The target is an HTH arsR-type domain-containing protein from Archaea.

Target sequence: MELTENGILEVNLLNGIESIKINSDEEIEQIVKALSSQTRRNILRQIQLETDGLDVSNIASKLEMTEANISAQIKKLEKAGLIKCDYSSGQHGIRKISTLKYQKLTIAFL

Starting binder sequence: DVEDLLADMDPEIRRIARRAARRLARRYGVESMSGRARRRRLRRILVLAIAIVLANLNILASQ

Predicted complex (target, then binder):
């Protein structure tokens, strides 16, 4: 059973410039797995609200969770290709800044 | 095998996805399969079930 090749499921990622159709069941699985967590969905929502991005400390504060937990969740989101992480100098050293790679995800079933 | 897909999922969403996955497993003929092929199809079916649940949520809302 191949989800993409059999036309069962189509997943697209959009950022206002381009639309990328996900052609691999393995990539679909990684995206779906990343989005199956309420915590990771809440992280994405917080990042969406802040167009300049958020560092791990800010996300942890907003969600009332530990920085260690948020850092681990951010790594999972980055591996799934849903966020971009950049490093920036801050008041107290280097900060990992997360921004959305895509503003919209569409899922279609046939 | 499918435990990693379910590990971080909200209990209510997990329950809905499992229910959808059971219906899909009957539709896609999993009961006539065995071994590694059965496990691979069940994993694909669970991915599909989770995608259905996610499609009913407004994820990454457009700006």
């Amino acid at each position: 059973m191949e989800l993409t090749e059999n036309g069962i499921l189509e997943v697209n990622l959009l950022n206002g410039i381009e639309s990328i159709k996900i052609n691999s069941d393995e990539e679909i699985e990684q995206i779906v797995k990343a989005l199956s967590s309420q915590t990771r969905r809440n992280i994405l929502r917080q990042i969406q609200l802040e167009t300049d991005g958020l560092d791990v400390s800010n996300i942890a504060s907003k969600l009332e969770m530990t920085e260690a937990n948020i850092s681990a969740q951010i790594k999972k989101l980055e591996k799934a290709g849903l966020i971009k992480c950049d490093y920036s100098s801050g008041q107290h050293g280097i900060r990992k800044i997360s921004t959305l790679k895509y503003q919209k995800l569409t899922i279609a079933f046939l | 095998d499918v435990e990693d897909l379910l590990a971080d999922m909200d209990p209510e969403i997990r329950r809905i996805a499992r229910r959808a996955a059971r219906r899909l497993a009957r539709r896609y003929g999993v009961e006539s399969m065995s071994g590694r092929a059965r496990r691979r199809r069940l994993r694909r079916i669970l991915v599909l079930a989770i995608a259905i649940v996610l499609a009913n949520l407004n994820i990454l809302a457009s700006q």

All structures and binding effects here are computed, not measured, and may be mistaken.

The first design takes the starting binder as its template, with glutamate in place of Ile16 and proline in place of both Leu48 and Ala55. Predicted affinity decreases sharply. In the template, Leu48 rests against the target's Ile8, Leu9 and Phe109, and Ala55 against its Ile107 and Phe109, while Ile16 has no lasting target contact. The mutant cannot be placed reliably on the target. The prolines probably disrupt the binder's second helix, though the glutamate in the first may also contribute.

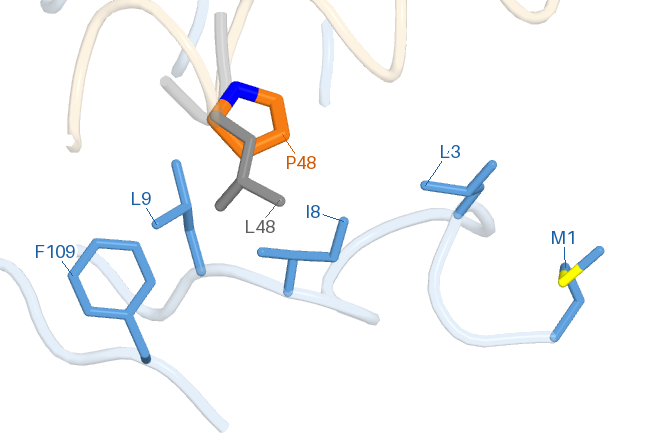
Proline in place of Leu48 near target Ile8, Leu9 and Phe109, with the old side chain gray, the new one orange and target residues blue. In every panel, a dashed line is a polar contact in that particular model; some don't hold up in repeat predictions, and the text doesn't count them.

With isoleucine in place of Leu5 and glutamate in place of Asp10, the next design is a poorer predicted binder. Both mutations lie in the opening loop. Glu10 keeps the aspartate's contacts with target Gln38 and Arg41, but Ile5 touches target Lys33 without reaching Glu29. The binder's Asp4 and Asp8 also lose salt bridges to target Lys33 and Lys76, respectively, suggesting that even conservative mutations can shift this loop.

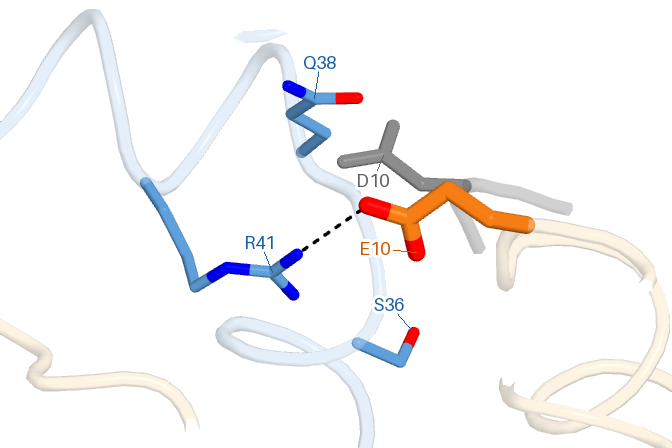
Glutamate in place of Asp10, beside target Ser36, Gln38 and Arg41.

Arginine in place of Ile52 comes out ahead in the prediction and joins the template. Either side chain lies against target Phe109 from the second helix. Arginine may suit this spot because its long carbon stem can cover the ring while its charged tip stays in water. Elsewhere, the binder gains contacts with target Ser37, Leu100 and Leu105 and lets go of Leu44.

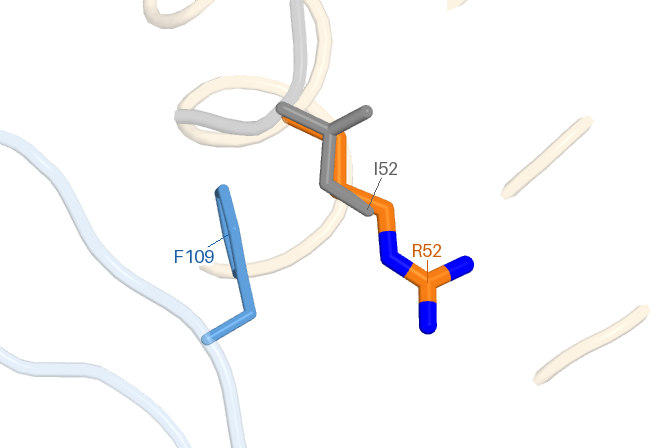
Arginine in place of Ile52, beside target Phe109.

Methionine in place of Leu54 makes a much poorer predicted binder. This helix position still meets target Val32 and Leu35, but the binder's Ala55, Leu57 and Ile59 lose their respective contacts with target Ile107, Arg41 and Leu35. In this template, the longer side chain seems to fit at its neighbours' expense.

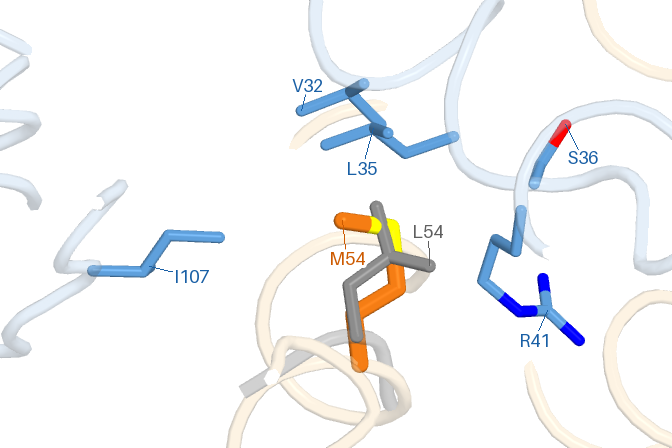
Methionine in place of Leu54, among target Val32, Leu35, Ser36, Arg41 and Ile107.

The next design combines lysine in place of Arg41, lysine in place of Ile50 and glycine in place of Ala55. It falls far behind in the prediction. The original residues touch the target's Met1, Val32 and Ile107/Phe109 patch, respectively, and no convincing complex emerges without them. A charge against nonpolar Val32 and a helix-loosening glycine are both plausible causes.

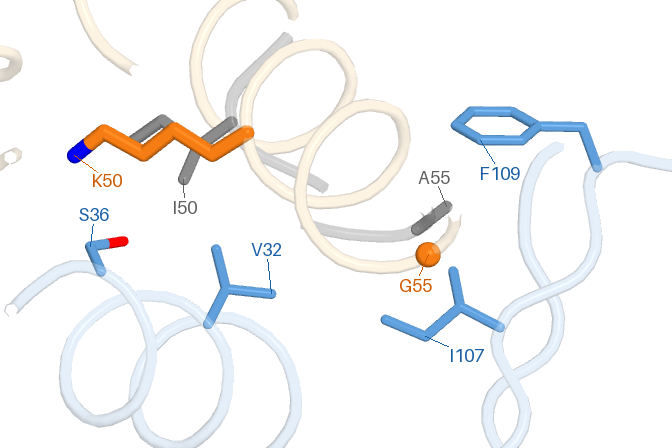
Lysine in place of Ile50 and glycine in place of Ala55, near target Val32, Ser36, Ile107 and Phe109.

With valine in place of Ala55 and serine in place of Ala61, predicted affinity increases, and this design becomes the template. Valine offers more nonpolar surface to the same target residues, Ile107 and Phe109. The binder's tail also rearranges: where Ala61 makes a backbone hydrogen bond to target Gln48, Ser61 and Gln63 bond backbone to backbone with target Ile107, much as a strand joins a sheet. Binder Leu60 settles against target Leu35 and Ile107, while Ile59 leaves target Leu35 and Leu105. Either mutation, or both, could account for the gain.

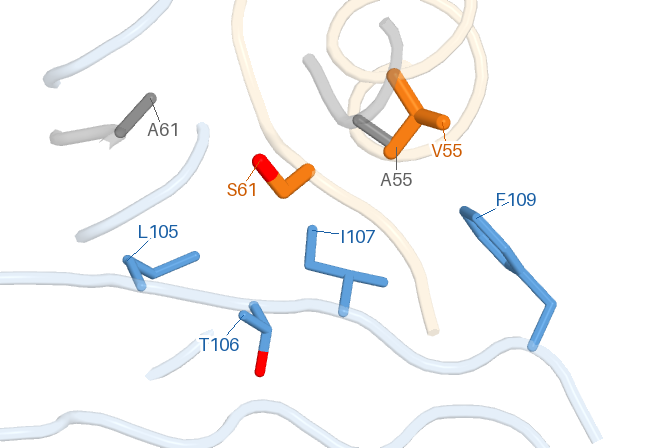
Valine in place of Ala55 and serine in place of Ala61, beside target Leu105, Thr106, Ile107 and Phe109.

Glutamine in place of Tyr28, together with isoleucine in place of Leu54, comes out behind in the prediction. In the first helix, Tyr28 only grazes target Met1, whereas Gln28 hydrogen-bonds to the backbone of target Glu5. Position 54 keeps target Leu35 but trades Val32 for Ser36. Although the binder's Val47 and Ala51 pick up Val32, its Arg44 loses packing against target Leu3 and Asp25, and its Leu60 leaves Leu35. These losses may outweigh the gains.

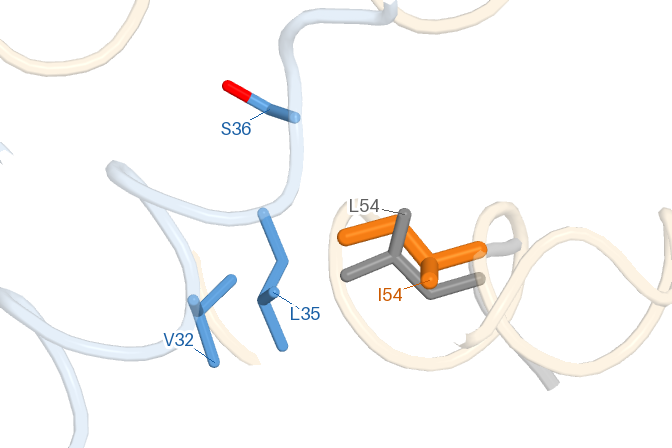
Isoleucine in place of Leu54, beside target Val32, Leu35 and Ser36.

Another design has lysine in place of Ala7, valine in place of Arg41 and lysine in place of Ile50. Predicted affinity decreases greatly, and the binding arrangement becomes uncertain. In the template, Ala7 just brushes target Lys33, Arg41 meets target Met1, and Ile50 covers target Val32. Suspicion again falls on the charge at position 50, but both designs that carry it also replace Arg41.

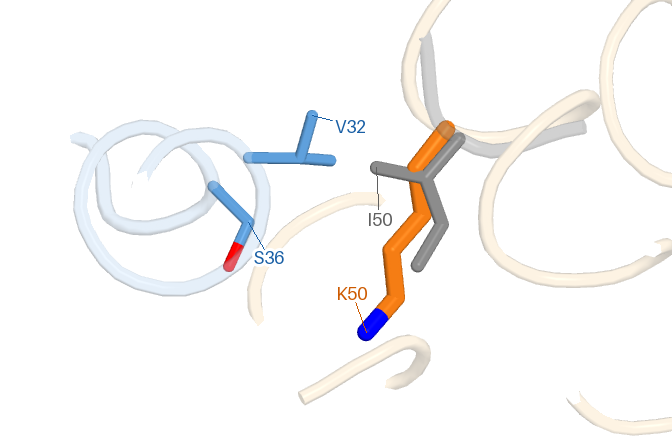
Lysine in place of Ile50, beside target Val32 and Ser36.

Alanine in place of Ser62 leaves predicted affinity essentially unchanged, so the template keeps its serine. Either residue makes only glancing contact with target Ile107, which suggests that the hydroxyl at this tail position contributes little.

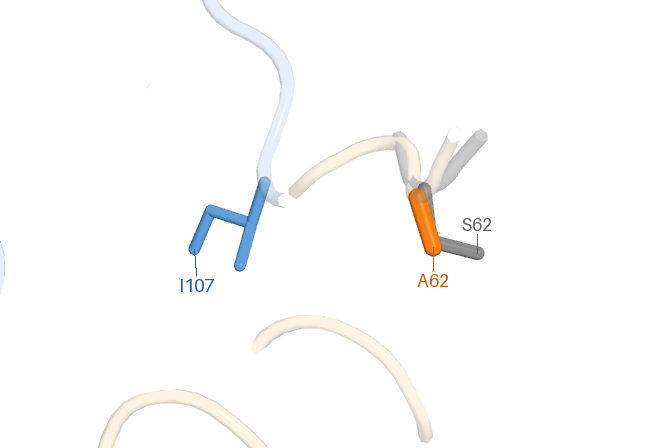
Alanine in place of Ser62, beside target Ile107.

Glutamine in place of Asp8 and lysine in place of Ser61 give a far poorer predicted binder. Asp8 forms salt bridges with target Arg40 and Lys76. Neutral glutamine hydrogen-bonds to Arg40 and touches target Lys33, but cannot pair charges. Lys61 preserves the backbone bond to target Ile107 while bringing a positive charge near target Lys104. Both mutations therefore appear to worsen the match with the target's basic residues.

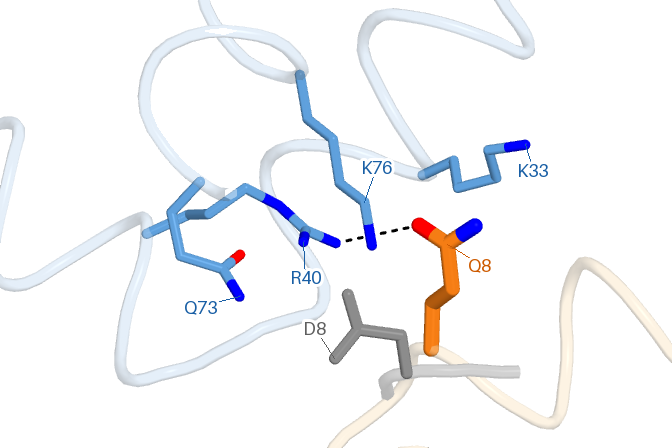
Glutamine in place of Asp8, among target Lys33, Arg40, Gln73 and Lys76.

Next come alanine in place of Leu48, methionine in place of Leu54 and alanine in place of Ser62. This design is a better predicted binder and becomes the template. Ala48 keeps target Ile8 but gives up Phe109, which the binder's Ala62 now touches. Met54 spans target Val32, Leu35 and Ser36, and the binder's Val47 and Ala51 close onto Val32, although its Arg43 and Arg44 lose some contacts.

In the earlier predictions, Met54 alone is very costly and Ala62 alone is neutral, so context seems to matter. Perhaps the smaller residue at 48, or the presence of Val55 and Ser61, lets the helix sit in a way that accommodates methionine.

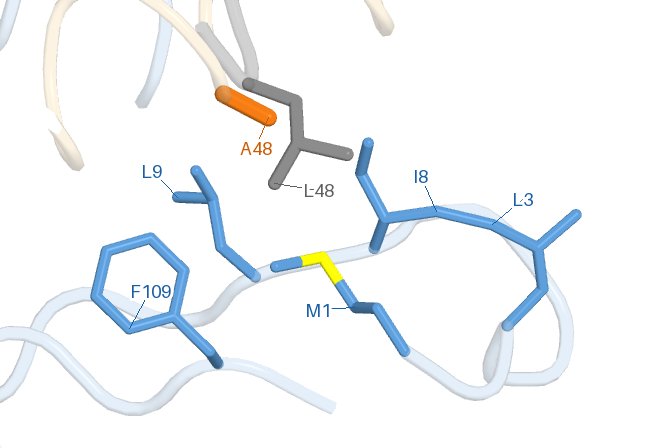
Alanine in place of Leu48, near target Ile8, Leu9 and Phe109.

With glutamate in place of Asp10, glutamate in place of Met54 and threonine in place of Ile59, the design comes out far behind in the prediction. Asp10 in the template fits closely along target Ser36, Ser37 and Gln38 and pairs with target Arg41, which Ile59 also touches. The mutant has no dependable docked structure. Burying a carboxylate at position 54 against target Val32 and Leu35 is a likely cost, though it cannot be separated from the other mutations.

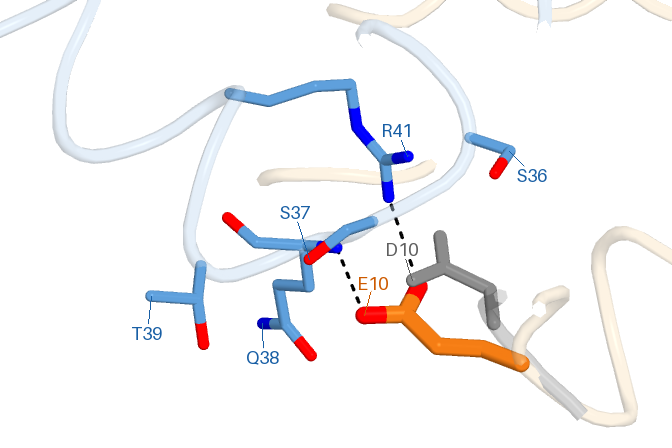
Glutamate in place of Asp10, beside target Ser36, Ser37, Gln38 and Arg41.

With tryptophan in place of Asp4, valine in place of Ile50 and glutamate in place of Ile59, predicted affinity decreases steeply. In the template, the backbone of Asp4 hydrogen-bonds to target Lys33, Ile50 covers target Val32, and Ile59 leans on target Arg41. Where the mutant sits is unclear, so its contacts cannot explain the drop. Valine may be too short to cover Val32, and the other two mutations could unsettle the loops at either end of the binder.

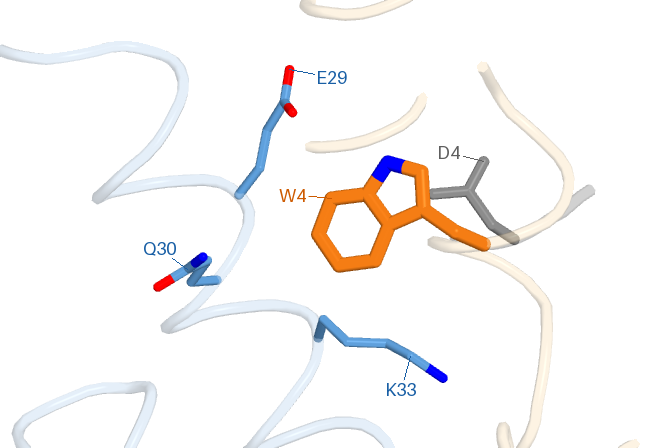
Tryptophan in place of Asp4, near target Glu29, Gln30 and Lys33.

Phenylalanine in place of Leu5 and lysine in place of Arg43 yield a much poorer predicted binder. Phe5 retains the leucine's contact with target Glu29 and adds packing and a backbone hydrogen bond with target Lys33. In the second helix, Lys43 preserves the salt bridge to Glu29. However, binder Asp4 loses its bond to Lys33, and binder Ala51 parts from target Val32. The bulky ring may nudge the binder out of position, but these modest changes do not readily explain so large a fall.

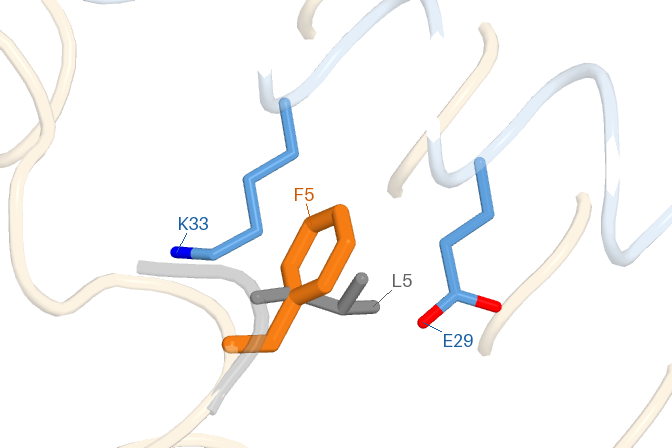
Phenylalanine in place of Leu5, beside target Glu29 and Lys33.

A design with glycine in place of Asp4 and tyrosine in place of both Val47 and Arg52 lands far behind in the prediction. The template's Val47 nestles against target Glu29 and Val32, its Arg52 lies on target Phe109, and its Asp4 backbone bonds to target Lys33. No trustworthy complex is found for the mutant. Tyrosine may be too large for the space at 47, although a ring at 52 or a floppier opening loop could also hurt.

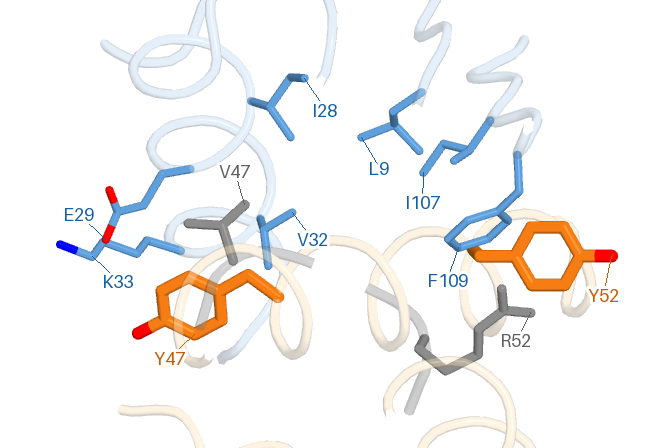
Tyrosine in place of both Val47 and Arg52, near target Glu29, Val32, Ile107 and Phe109.

The next design carries arginine in place of Asp4, phenylalanine in place of Arg52 and isoleucine in place of Val55. Predicted affinity decreases greatly, and the binder's position is again unresolved. Arg4 would bring a positive charge to the spot where Asp4 meets target Lys33. Phe52 and Ile55 could crowd target Phe109, which both Arg52 and Val55 touch in the template. Any of the three might be responsible.

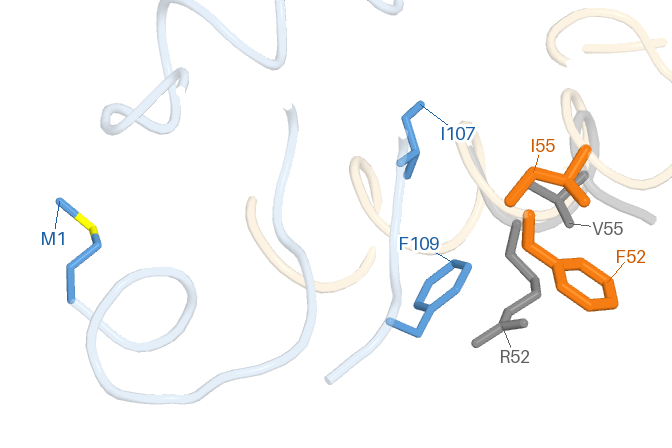
Isoleucine in place of Val55 and phenylalanine in place of Arg52, near target Met1, Ile107 and Phe109.

The best design overall is the template carrying Ala48, Arg52, Met54, Val55, Ser61 and Ala62. It is a far better predicted binder than the starting design, and its interface is modelled with confidence.

Final binder sequence: DVEDLLADMDPEIRRIARRAARRLARRYGVESMSGRARRRRLRRILVAAIARVMVNLNILSAQ

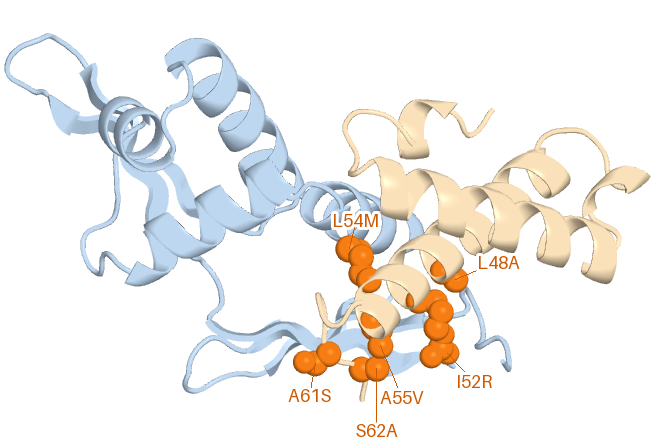
The whole final complex, with the target pale blue, the binder pale orange and the side chains that differ from the start as orange spheres.

For this target, the predictions favor a binder helix with a closely fitted nonpolar face. Binder Val47, Ile50, Ala51 and Met54 gather around target Val32, with Met54 also reaching Leu35, while binder Val55 covers target Ile107 and Phe109. Arginine is preferred to isoleucine at 52, beside Phe109. Methionine at 54 is favored only in combination with other mutations, including the small alanine at 48.

Around that face, the predictions favor matched charges and backbone pairing. Binder Asp8 meets target Arg40 and Lys76, binder Asp10 meets target Arg41, and binder Arg43 and Arg44 pair with target Glu29 and Asp25. The tail lays nonpolar Leu60 against target Leu35 and Ile107, keeps small side chains at 61 and 62, and bonds to the backbone of Ile107. The things to avoid, inferred mostly from designs with several mutations, are proline or glycine in the contact helix, charges at 50 or 54, aromatic rings at 5, 47 or 52, loss of aspartate at 8 or 10, and positive charges near target Lys33 or Lys104.